# Antibody Fv design against a carboxymuconolactone decarboxylase family protein

The target was a carboxymuconolactone decarboxylase family protein from Burkholderiaceae.

Target sequence: MRPRLAPRDRSLVTVSALVANGQVGQIPYHLNRAMDNGLTRDDASEVLTQLAFYAGWPNVFSAMPAFKDVFAKRS

Starting Fv, with each chain numbered sequentially: VH: QVQLVQSGAEVKKPGSSVKVSCKASGGTSKKFALGWVRQAPGQGLEWVGSVFNTPGTANYARKFQGRVTITADKSSNIAYMELTSLRFEDTAVYYCARGDRKSPWLVIFLLLSPMAVWGQGTTVTVSS VL: QSALTQPPSASGSPGQSVTISCTGTYNEAVVLEYASWYQQHAGKVPKLMIFEVNERPSGVPDRFSGSKSGNTASLTVSGLQAEDEADYYCSSLGYSNPHMVFGGGTKLTVL

Co-folded model of the target and the binder:
């Protein structure tokens, strides 16, 4: 059984929704899954940049510490 | 060390357009953001906008929205600022500037980062 | 009309300390955690002196320091020297949508 979205893309959509809704607590799990499936740090950074212009800067600002922490732990 | 070199001074009539270039040299950065700041005679610094070196990813001050286009060409390391429908009050020195490449993990901070490296400035005079 | 208000001038004698304020206005929230300070001598390009409230770029003397409290960021120049006479601009980020804001500038005079 193959989903219509690749696992990376599904996790990316989920992370984007969590950021846009201000649901910071769930970001680490889904961002790690996206990165396990090939999302790079540059990709994730670009996602936040895109969301700043469309989902609001306050929500992106609130999400930044969670992204930074995930990146630090995966180095 | 990154250096930013801008195109030469321009004298323009009201209603015309100007396109200022900014070439980065001395760096090997794969991703960068470049900001444009202007300073009218005797006045303070004013942010115009910024761009990633990826096309279509730019942010402008509300005051300039609709009149400014800022672009970057990664292959040539040149960025451009085009300001249209020029007015007398657009007379200013236009600086390009970029953040120090402290490899910030978040690209939006590059776009709006502190400006550690500045071009020499391009004087644009709008005169009839 | 900037979202950041600075006094238009400040002064001090050599060896003294001077503090320049940078206050957010009611009509636009700013992210002062990302406050920066620029020095501009007459006829020169701006130079970054402080970023992220209190960080100094390499080559900036430690007599330049920054702080924030509430809705105000501050630049303190201690051990004032003649070459510190310049215009000083604060900057930060808009909170509601991503954009950069500069204060109106402060002319520092060394008496």
């Amino acid at each position: 059984m193959r989903p219509r979205l690749a696992p990376r893309d599904r996790s990316l959509v989920t992370v984007s929704a969590l950021v846009a809704n201000g649901q910071v607590g769930q970001i680490p799990y889904h961002l790690n899954r996206a990165m396990d499936n090939g999302l790079t740090r540059d990709d994730a950074s670009e996602v936040l940049t895109q969301l700043a212009f469309y989902a609001g800067w306050p929500n992106v600002f609130s999400a930044m510490p969670a992204f930074k922490d995930v990146f630090a732990k995966r180095s | 060390q990154v250096q930013l070199v801008q195109s030469g001074a321009e004298v323009k009539k009201p209603g015309s357009s100007v396109k200022v270039s900014c070439k980065a040299s001395g760096g090997t950065s794969k991703k960068f953001a470049l900001g444009w700041v202007r300073q009218a005679p005797g006045q303070g610094l004013e942010w115009v906008g910024s761009v990633f070196n990826t096309p279509g990813t730019a942010n402008y001050a509300r005051k300039f929205q609709g009149r400014v286009t800022i672009t970057a060409d990664k292959s040539s390391n040149i960025a451009y600022m085009e300001l249209t429908s020029l007015r007398f009050e657009d007379t200013a020195v236009y600086y390009c500037a970029r953040g120090d490449r402290k490899s910030p993990w978040l690209v939006i901070f590059l776009l709006l980062s502190p400006m550690a490296v500045w071009g020499q400035g391009t004087t644009v005079t709008v005169s009839s | 009309q900037s979202a950041l208000t600075q006094p238009p001038s400040a002064s001090g004698s050599p060896g003294q300390s001077v503090t320049i304020s940078c206050t957010g206005t009611y009509n636009e929230a700013v992210v002062l955690e990302y406050a920066s300070w620029y020095q501009q001598h007459a006829g020169k390009v701006p130079k970054l002196m402080i970023f992220e409230v209190n960080e100094r770029p390499s080559g900036v003397p430690d007599r330049f320091s920054g702080s924030k409290s509430g809705n105000t960021a501050s630049l303190t120049v201690s051990g004032l020297q003649a070459e510190d006479e310049a215009d000083y601009y604060c900057s930060s980020l808009g909170y509601s949508n991503p954009h950069m804001v500069f204060g109106g500038g402060t002319k520092l005079t060394v008496l």

Every structure and binding outcome here came from prediction, and none was measured.

## CDR-H3 and the light-chain loops

Round 1 scored VH V107A/VL P98G against the target: a large predicted gain in affinity over the starting design. The starting Fv could not be placed reliably on the target, whereas this variant could. VH A107, in CDR-H3, made no lasting contact, and VL G98, in CDR-L3, only grazed target W57 and F61, so direct contacts did not explain the gain. Proline restricts the backbone and glycine frees it, which may have let CDR-L3 settle against the target, but the credit could not be divided between the substitutions. Both were carried forward in the new incumbent, the best design so far.

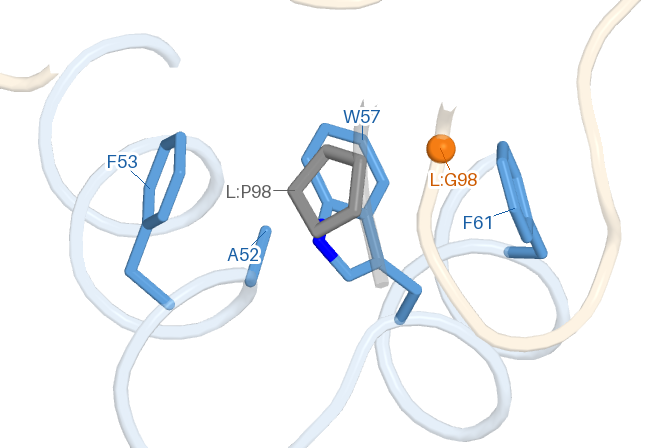
VL P98G near target A52, F53, W57 and F61, with the old side chain in gray, the new one in orange and target residues in blue. In every panel, a dashed line is a polar contact in that particular model; the discussion ignores those that don't recur across predictions.

With VL Y34I/G98S in place in round 2, predicted binding was far weaker than for the incumbent. VL Y34, in CDR-L1, had rested against target F61 and M64, and VL G98 had lain at the edge of W57 and F61. The variant had no dependable binding position. Isoleucine may have lacked the reach of the tyrosine ring, or serine may have crowded a spot that suited glycine. Neither was kept.

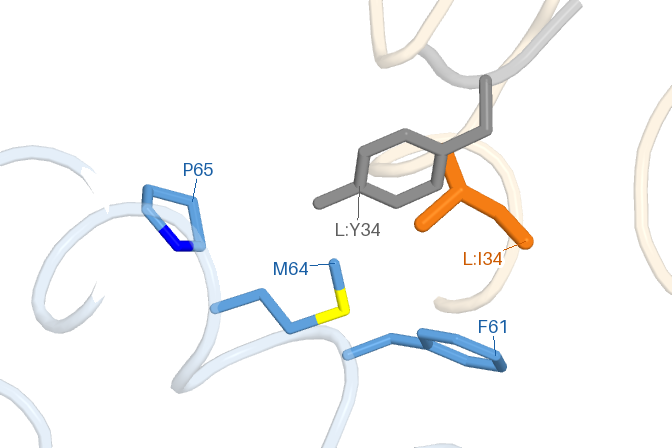
VL Y34I beside target F61, M64 and P65.

The call for VL N97I in round 3 was that predicted binding went sharply down. VL N97, in CDR-L3, had made a backbone hydrogen bond with target W57, and this substitution alone left the model unsure where the Fv sat. A backbone bond depends on the shape of the loop. Asparagine tolerates turn conformations that β-branched isoleucine disfavors, so a distorted loop was a plausible cause. The incumbent stayed.

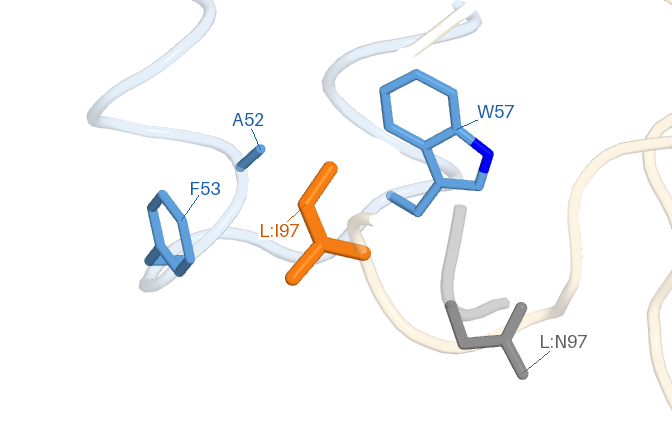
VL N97I with target A52, F53 and W57.

In round 4, VH A107T/VL N97I pushed predicted binding steeply downward. VH A107 had no persistent contact to lose, while VL N97 had supplied the bond to target W57, and again no reliable complex emerged. Since VL N97I had done this by itself, the round showed only that threonine at VH 107 did not rescue it. The pair was discarded.

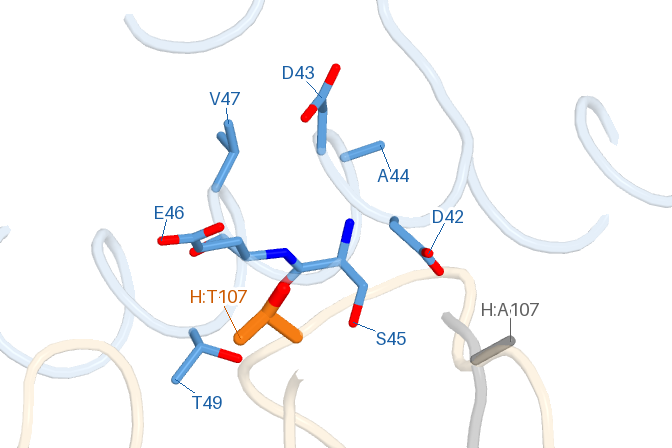
VH A107T, with the variant laid onto the earlier design's pose, near target D42, D43, S45, E46 and T49.

## The heavy-chain loops

The likely effect of VH K31R/T54K in round 5 was that binding became neither stronger nor weaker. In CDR-H1, VH K31 had formed a salt bridge with target E46. Arginine instead lay against D42, formed a salt bridge with it and hydrogen-bonded to S45. In CDR-H2, VH T54 had leaned on target E46, whereas lysine only brushed E46 and T49, and neighboring VH P55 now settled against E46, T49 and Q50. This acidic patch apparently accepted either positive side chain at VH 31. The incumbent was retained.

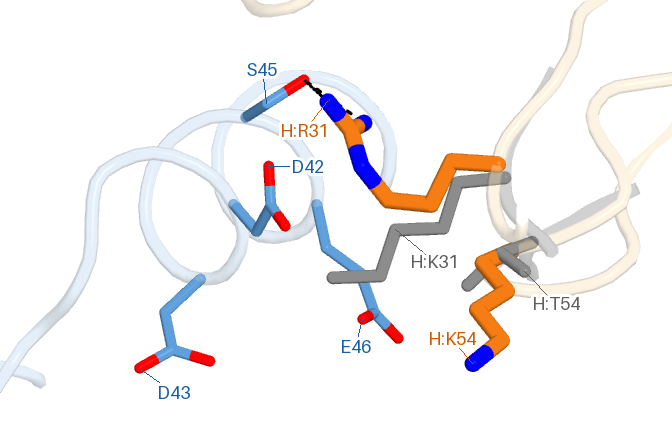
VH K31R/T54K with target D42, D43, S45 and E46.

In the VH P55N/L111H variant of round 6, predicted recognition of the target was about equal to the incumbent's. VH P55 had only skimmed target T49 and Q50, and asparagine made a hydrogen bond to Q50. VH L111, in CDR-H3, had nestled among target L48, T49, A52, W57 and M64, but the more polar histidine held no consistent contact with that largely hydrophobic surface. The new bond may have offset the lost packing, or neither may have mattered much. The pair was not adopted.

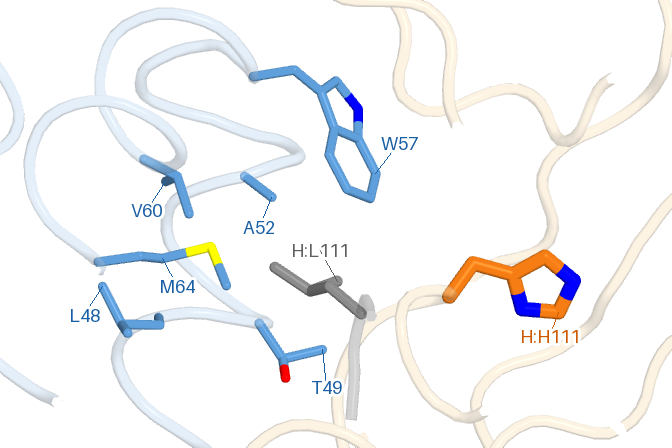
VH L111H among target L48, T49, A52, W57, V60 and M64.

## CDR-H3, CDR-L3 and CDR-H1

Round 7 scored VH A107K/VL G98F against the target: a large predicted loss in affinity. VH A107 had been free of regular contacts, and VL G98 had sat just within reach of target W57 and F61. The variant could not be positioned with any certainty. A phenyl ring might seem a natural partner for those aromatics, but it may have needed room or a backbone shape that was unavailable. The lysine could also have contributed, and both were dropped.

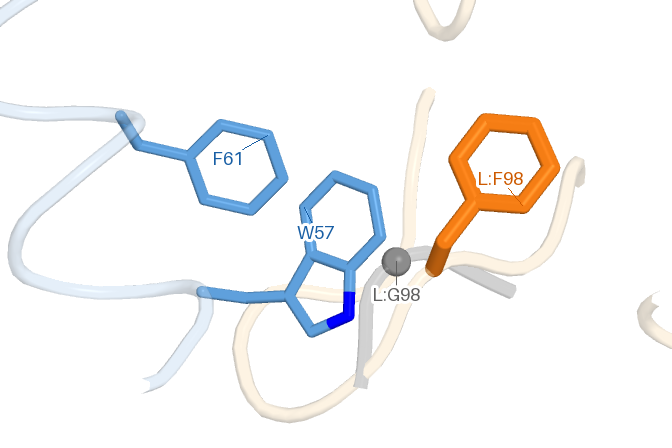
VL G98F next to target W57 and F61.

With VH L106F/F109G in place in round 8, predicted binding was about the same as for the incumbent. Neither leucine nor phenylalanine at VH 106 engaged the target steadily. VH F109 had covered target L48, F67 and K68, and glycine gave up those contacts, while VH L111 lost touch with A52. The contacts did not explain why removing a whole ring cost so little. The incumbent remained.

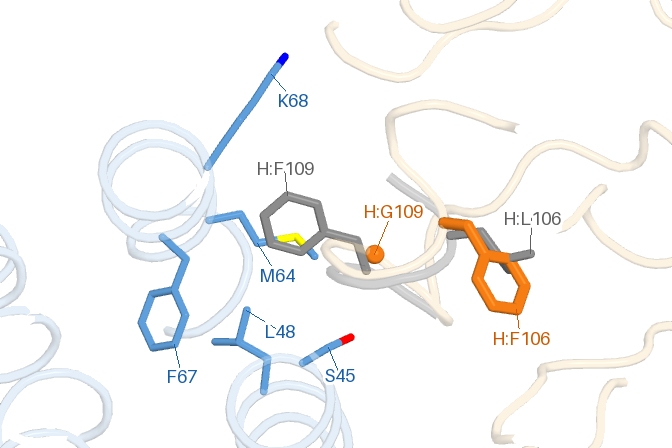
VH L106F/F109G with target S45, L48, M64, F67 and K68.

The call for VL Y95R/G98E in round 9 was that predicted binding fell a long way. VL Y95, in CDR-L3, had lain against target P58, with VL G98 close to W57 and F61, and the variant had no trustworthy placement. Both substitutions brought charge to a nonpolar patch, where shedding water would probably have been costly. This was also another loss involving the replacement of VL G98, although always with a second change. Neither was carried forward.

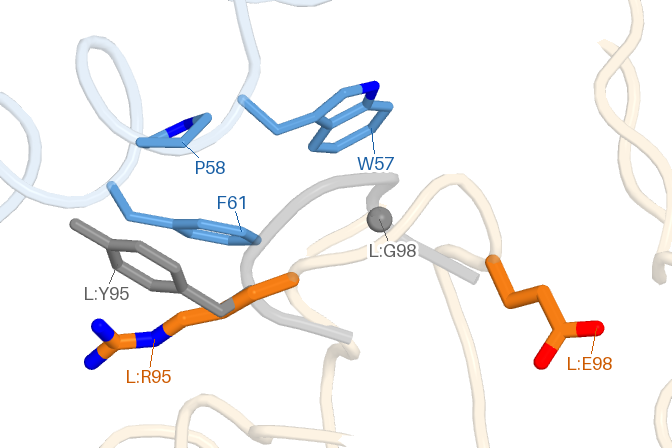
VL Y95R/G98E, with the variant laid onto the earlier design's pose, near target W57, P58 and F61.

In round 10, VL Y95F/N97L drove predicted binding strongly downward. Phenylalanine at VL 95 kept the contact with target P58 and added F61. Leucine at VL 97 lost the backbone hydrogen bond to W57 and only grazed that residue. CDR-H3 loosened too, as VH I108 left target F71, VH F109 left F67 and VH L111 left A52. Given round 3, the leucine was the likelier cause, though this pair alone could not establish that. The incumbent stood.

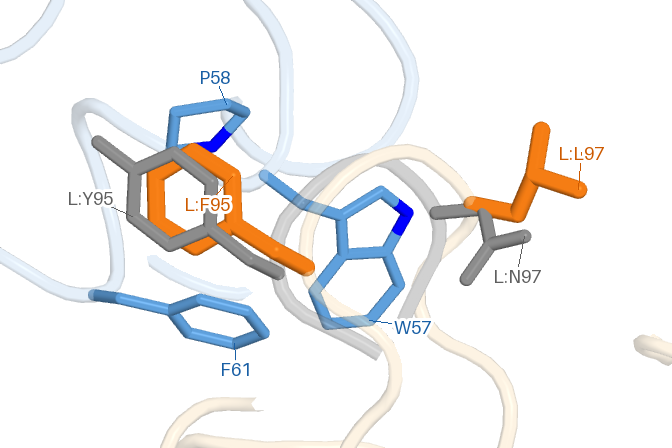
VL Y95F/N97L beside target W57, P58 and F61.

The likely effect of VH K31D/VL N97G in round 11 was that binding became much weaker. Aspartate replaced the salt bridge from VH K31 to target E46 with a close approach of two negative charges. Glycine at VL 97 preserved the backbone bond to target W57. Elsewhere, VH P55 gained contact with target F53, VH N59 lost it, and VH L111 withdrew from T49 and A52. Repulsion was the most evident explanation, but a more flexible CDR-L3 could have added to the loss. The variant was set aside.

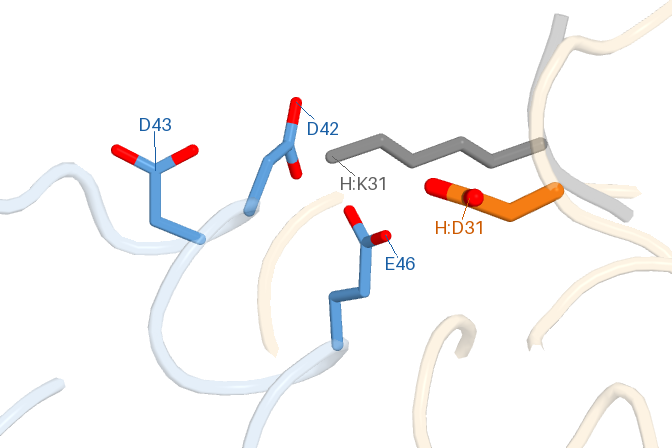
VH K31D facing target D42, D43 and E46.

In the VH A107W/VL S96V variant of round 12, predicted recognition matched the incumbent's. Tryptophan at VH 107, like alanine, found no stable contact. Valine at VL 96 touched target W57 and P58 as lightly as serine had. The tolerance of so large a residue suggested that VH 107 had open space around it, so small size alone was an unlikely explanation for round 1. Neither substitution was kept.

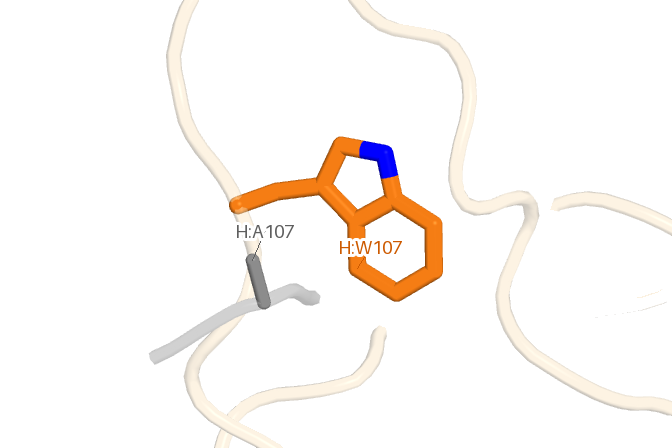
VH A107W, with the old binder laid onto the new pose and no target residue close enough to be drawn.

## CDR-H2, CDR-H3 and CDR-L3

Round 13 scored VH P55Y/A107Y against the target: essentially no change in predicted affinity. Tyrosine at VH 55 exchanged faint contacts with target T49 and Q50 for packing against E46, which VH K31 now also leaned on. VH Y107 made a backbone hydrogen bond to target S45 where alanine had made none. However, VH I108 lost its own backbone bond to S45, and VH F109 came away from L48 and F67. Contacts seemed to have been traded without net benefit, and the incumbent stayed.

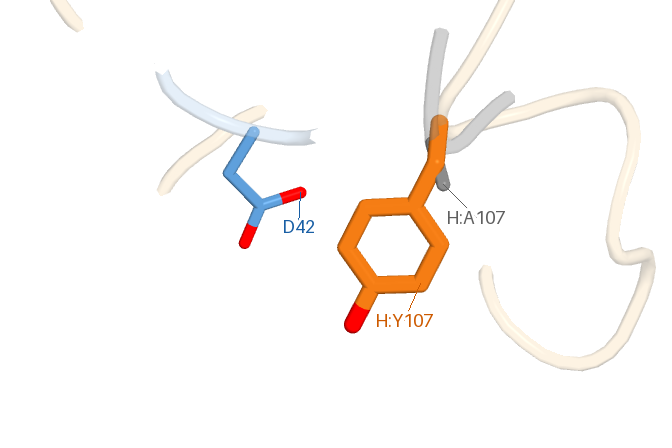
VH A107Y near target D42.

With VL Y95F alone in place in round 14, predicted binding was stronger than for the incumbent. Tyrosine had contacted target P58, while phenylalanine lay against both P58 and F61. Removing the hydroxyl probably let the ring fit this nonpolar surface more closely. The result also pointed to VL N97L as the source of the loss in round 10, where it had masked a useful substitution. VL Y95F joined the incumbent.

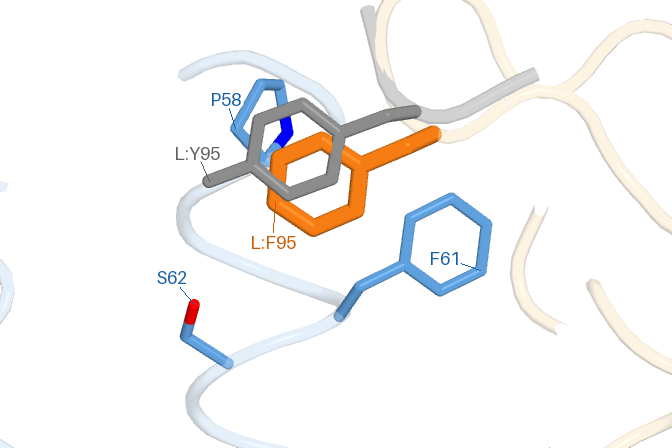
VL Y95F with target P58, F61 and S62.

The call for VH L111I/VL L93I in round 15 was that predicted binding stayed flat. Isoleucine at VH 111 retained leucine's contacts with target T49, W57 and M64 but missed A52. At VL 93, in CDR-L3, both isomers rested on target F61. These sites appeared to accept either shape of aliphatic side chain, and the incumbent kept its leucines.

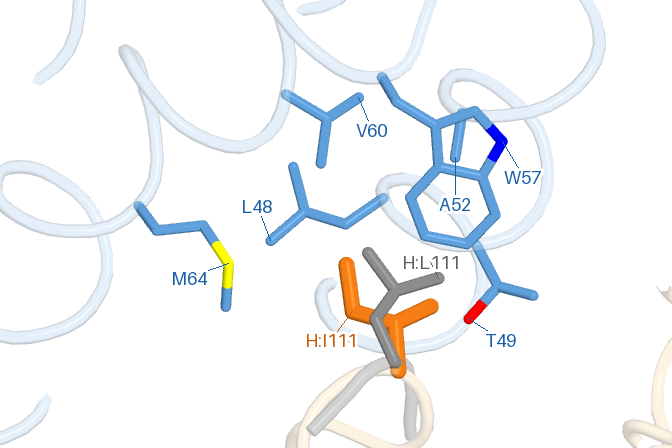
VH L111I among target L48, T49, A52, W57, V60 and M64.

In round 16, VH T57K/VL G94L pushed predicted binding upward. VH T57, in CDR-H2, had contacted target F53, and lysine extended across both F53 and Y54, while VH N59 lost its contact with F53. Leucine at VL 94 only brushed target F61, as glycine had. Lysine's long hydrocarbon stem and terminal charge can both suit aromatic rings, which offered a plausible explanation, but an effect of the leucine on CDR-L3 could not be excluded. Both were carried forward.

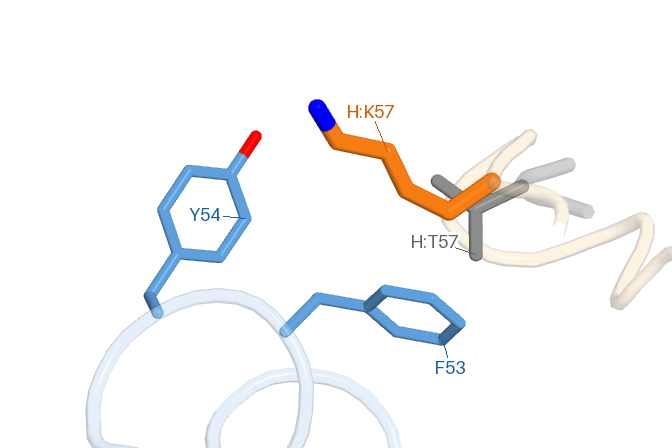
VH T57K beside target F53 and Y54.

## The interface as a whole

The best design carried VH T57K/V107A and VL G94L/Y95F/P98G. It was predicted to bind far better than the starting Fv, with a confidently modelled interface.

Final Fv: VH: QVQLVQSGAEVKKPGSSVKVSCKASGGTSKKFALGWVRQAPGQGLEWVGSVFNTPGKANYARKFQGRVTITADKSSNIAYMELTSLRFEDTAVYYCARGDRKSPWLAIFLLLSPMAVWGQGTTVTVSS VL: QSALTQPPSASGSPGQSVTISCTGTYNEAVVLEYASWYQQHAGKVPKLMIFEVNERPSGVPDRFSGSKSGNTASLTVSGLQAEDEADYYCSSLLFSNGHMVFGGGTKLTVL

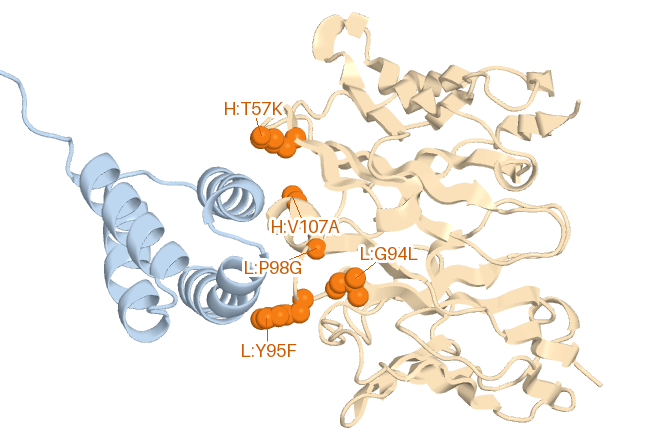
The whole final complex, with the target in pale blue, the binder in pale orange and side chains that differ from the start as orange spheres.

The predictions favored nonpolar side chains over the target's helical patch of W57, P58 and F61. VL F95 covered P58 and F61, with VL V31 and L93 also against F61. Phenylalanine at VL 95 and asparagine at VL 97, with its backbone bond to W57, were the best-supported choices because both positions were tested singly. Glycine at VL 98 and tyrosine at VL 34 looked worth keeping, on evidence from paired substitutions only.

At the acidic patch, the models favored positive charge. VH K31 formed a salt bridge with target E46 and a hydrogen bond to the D42 backbone, and VH R101 paired with the D42 side chain. Nearby, VH T54 and P55 met target E46 and Q50, VH F52 lay against T49, F53 and W57, and the long VH K57 spanned F53 and Y54.

CDR-H3 supplied a broad hydrophobic surface. VH I108, F109, L111 and L112 together covered target L48, T49, W57, M64 and F71, and VH I108 made a backbone bond to S45. Target K68 lay against VH W105 and F109 and formed a salt bridge with VL E52. Variants altering VH 109 or 111 held level, so neither side chain appeared indispensable, and added bulk at VH 106 or 107 brought no predicted gain.

The predictions argued most clearly against isoleucine or leucine at VL 97. Less directly, they argued against replacing VL G98, bringing charged side chains to the patch around target P58 and F61, or placing an acidic residue at VH 31 opposite target E46.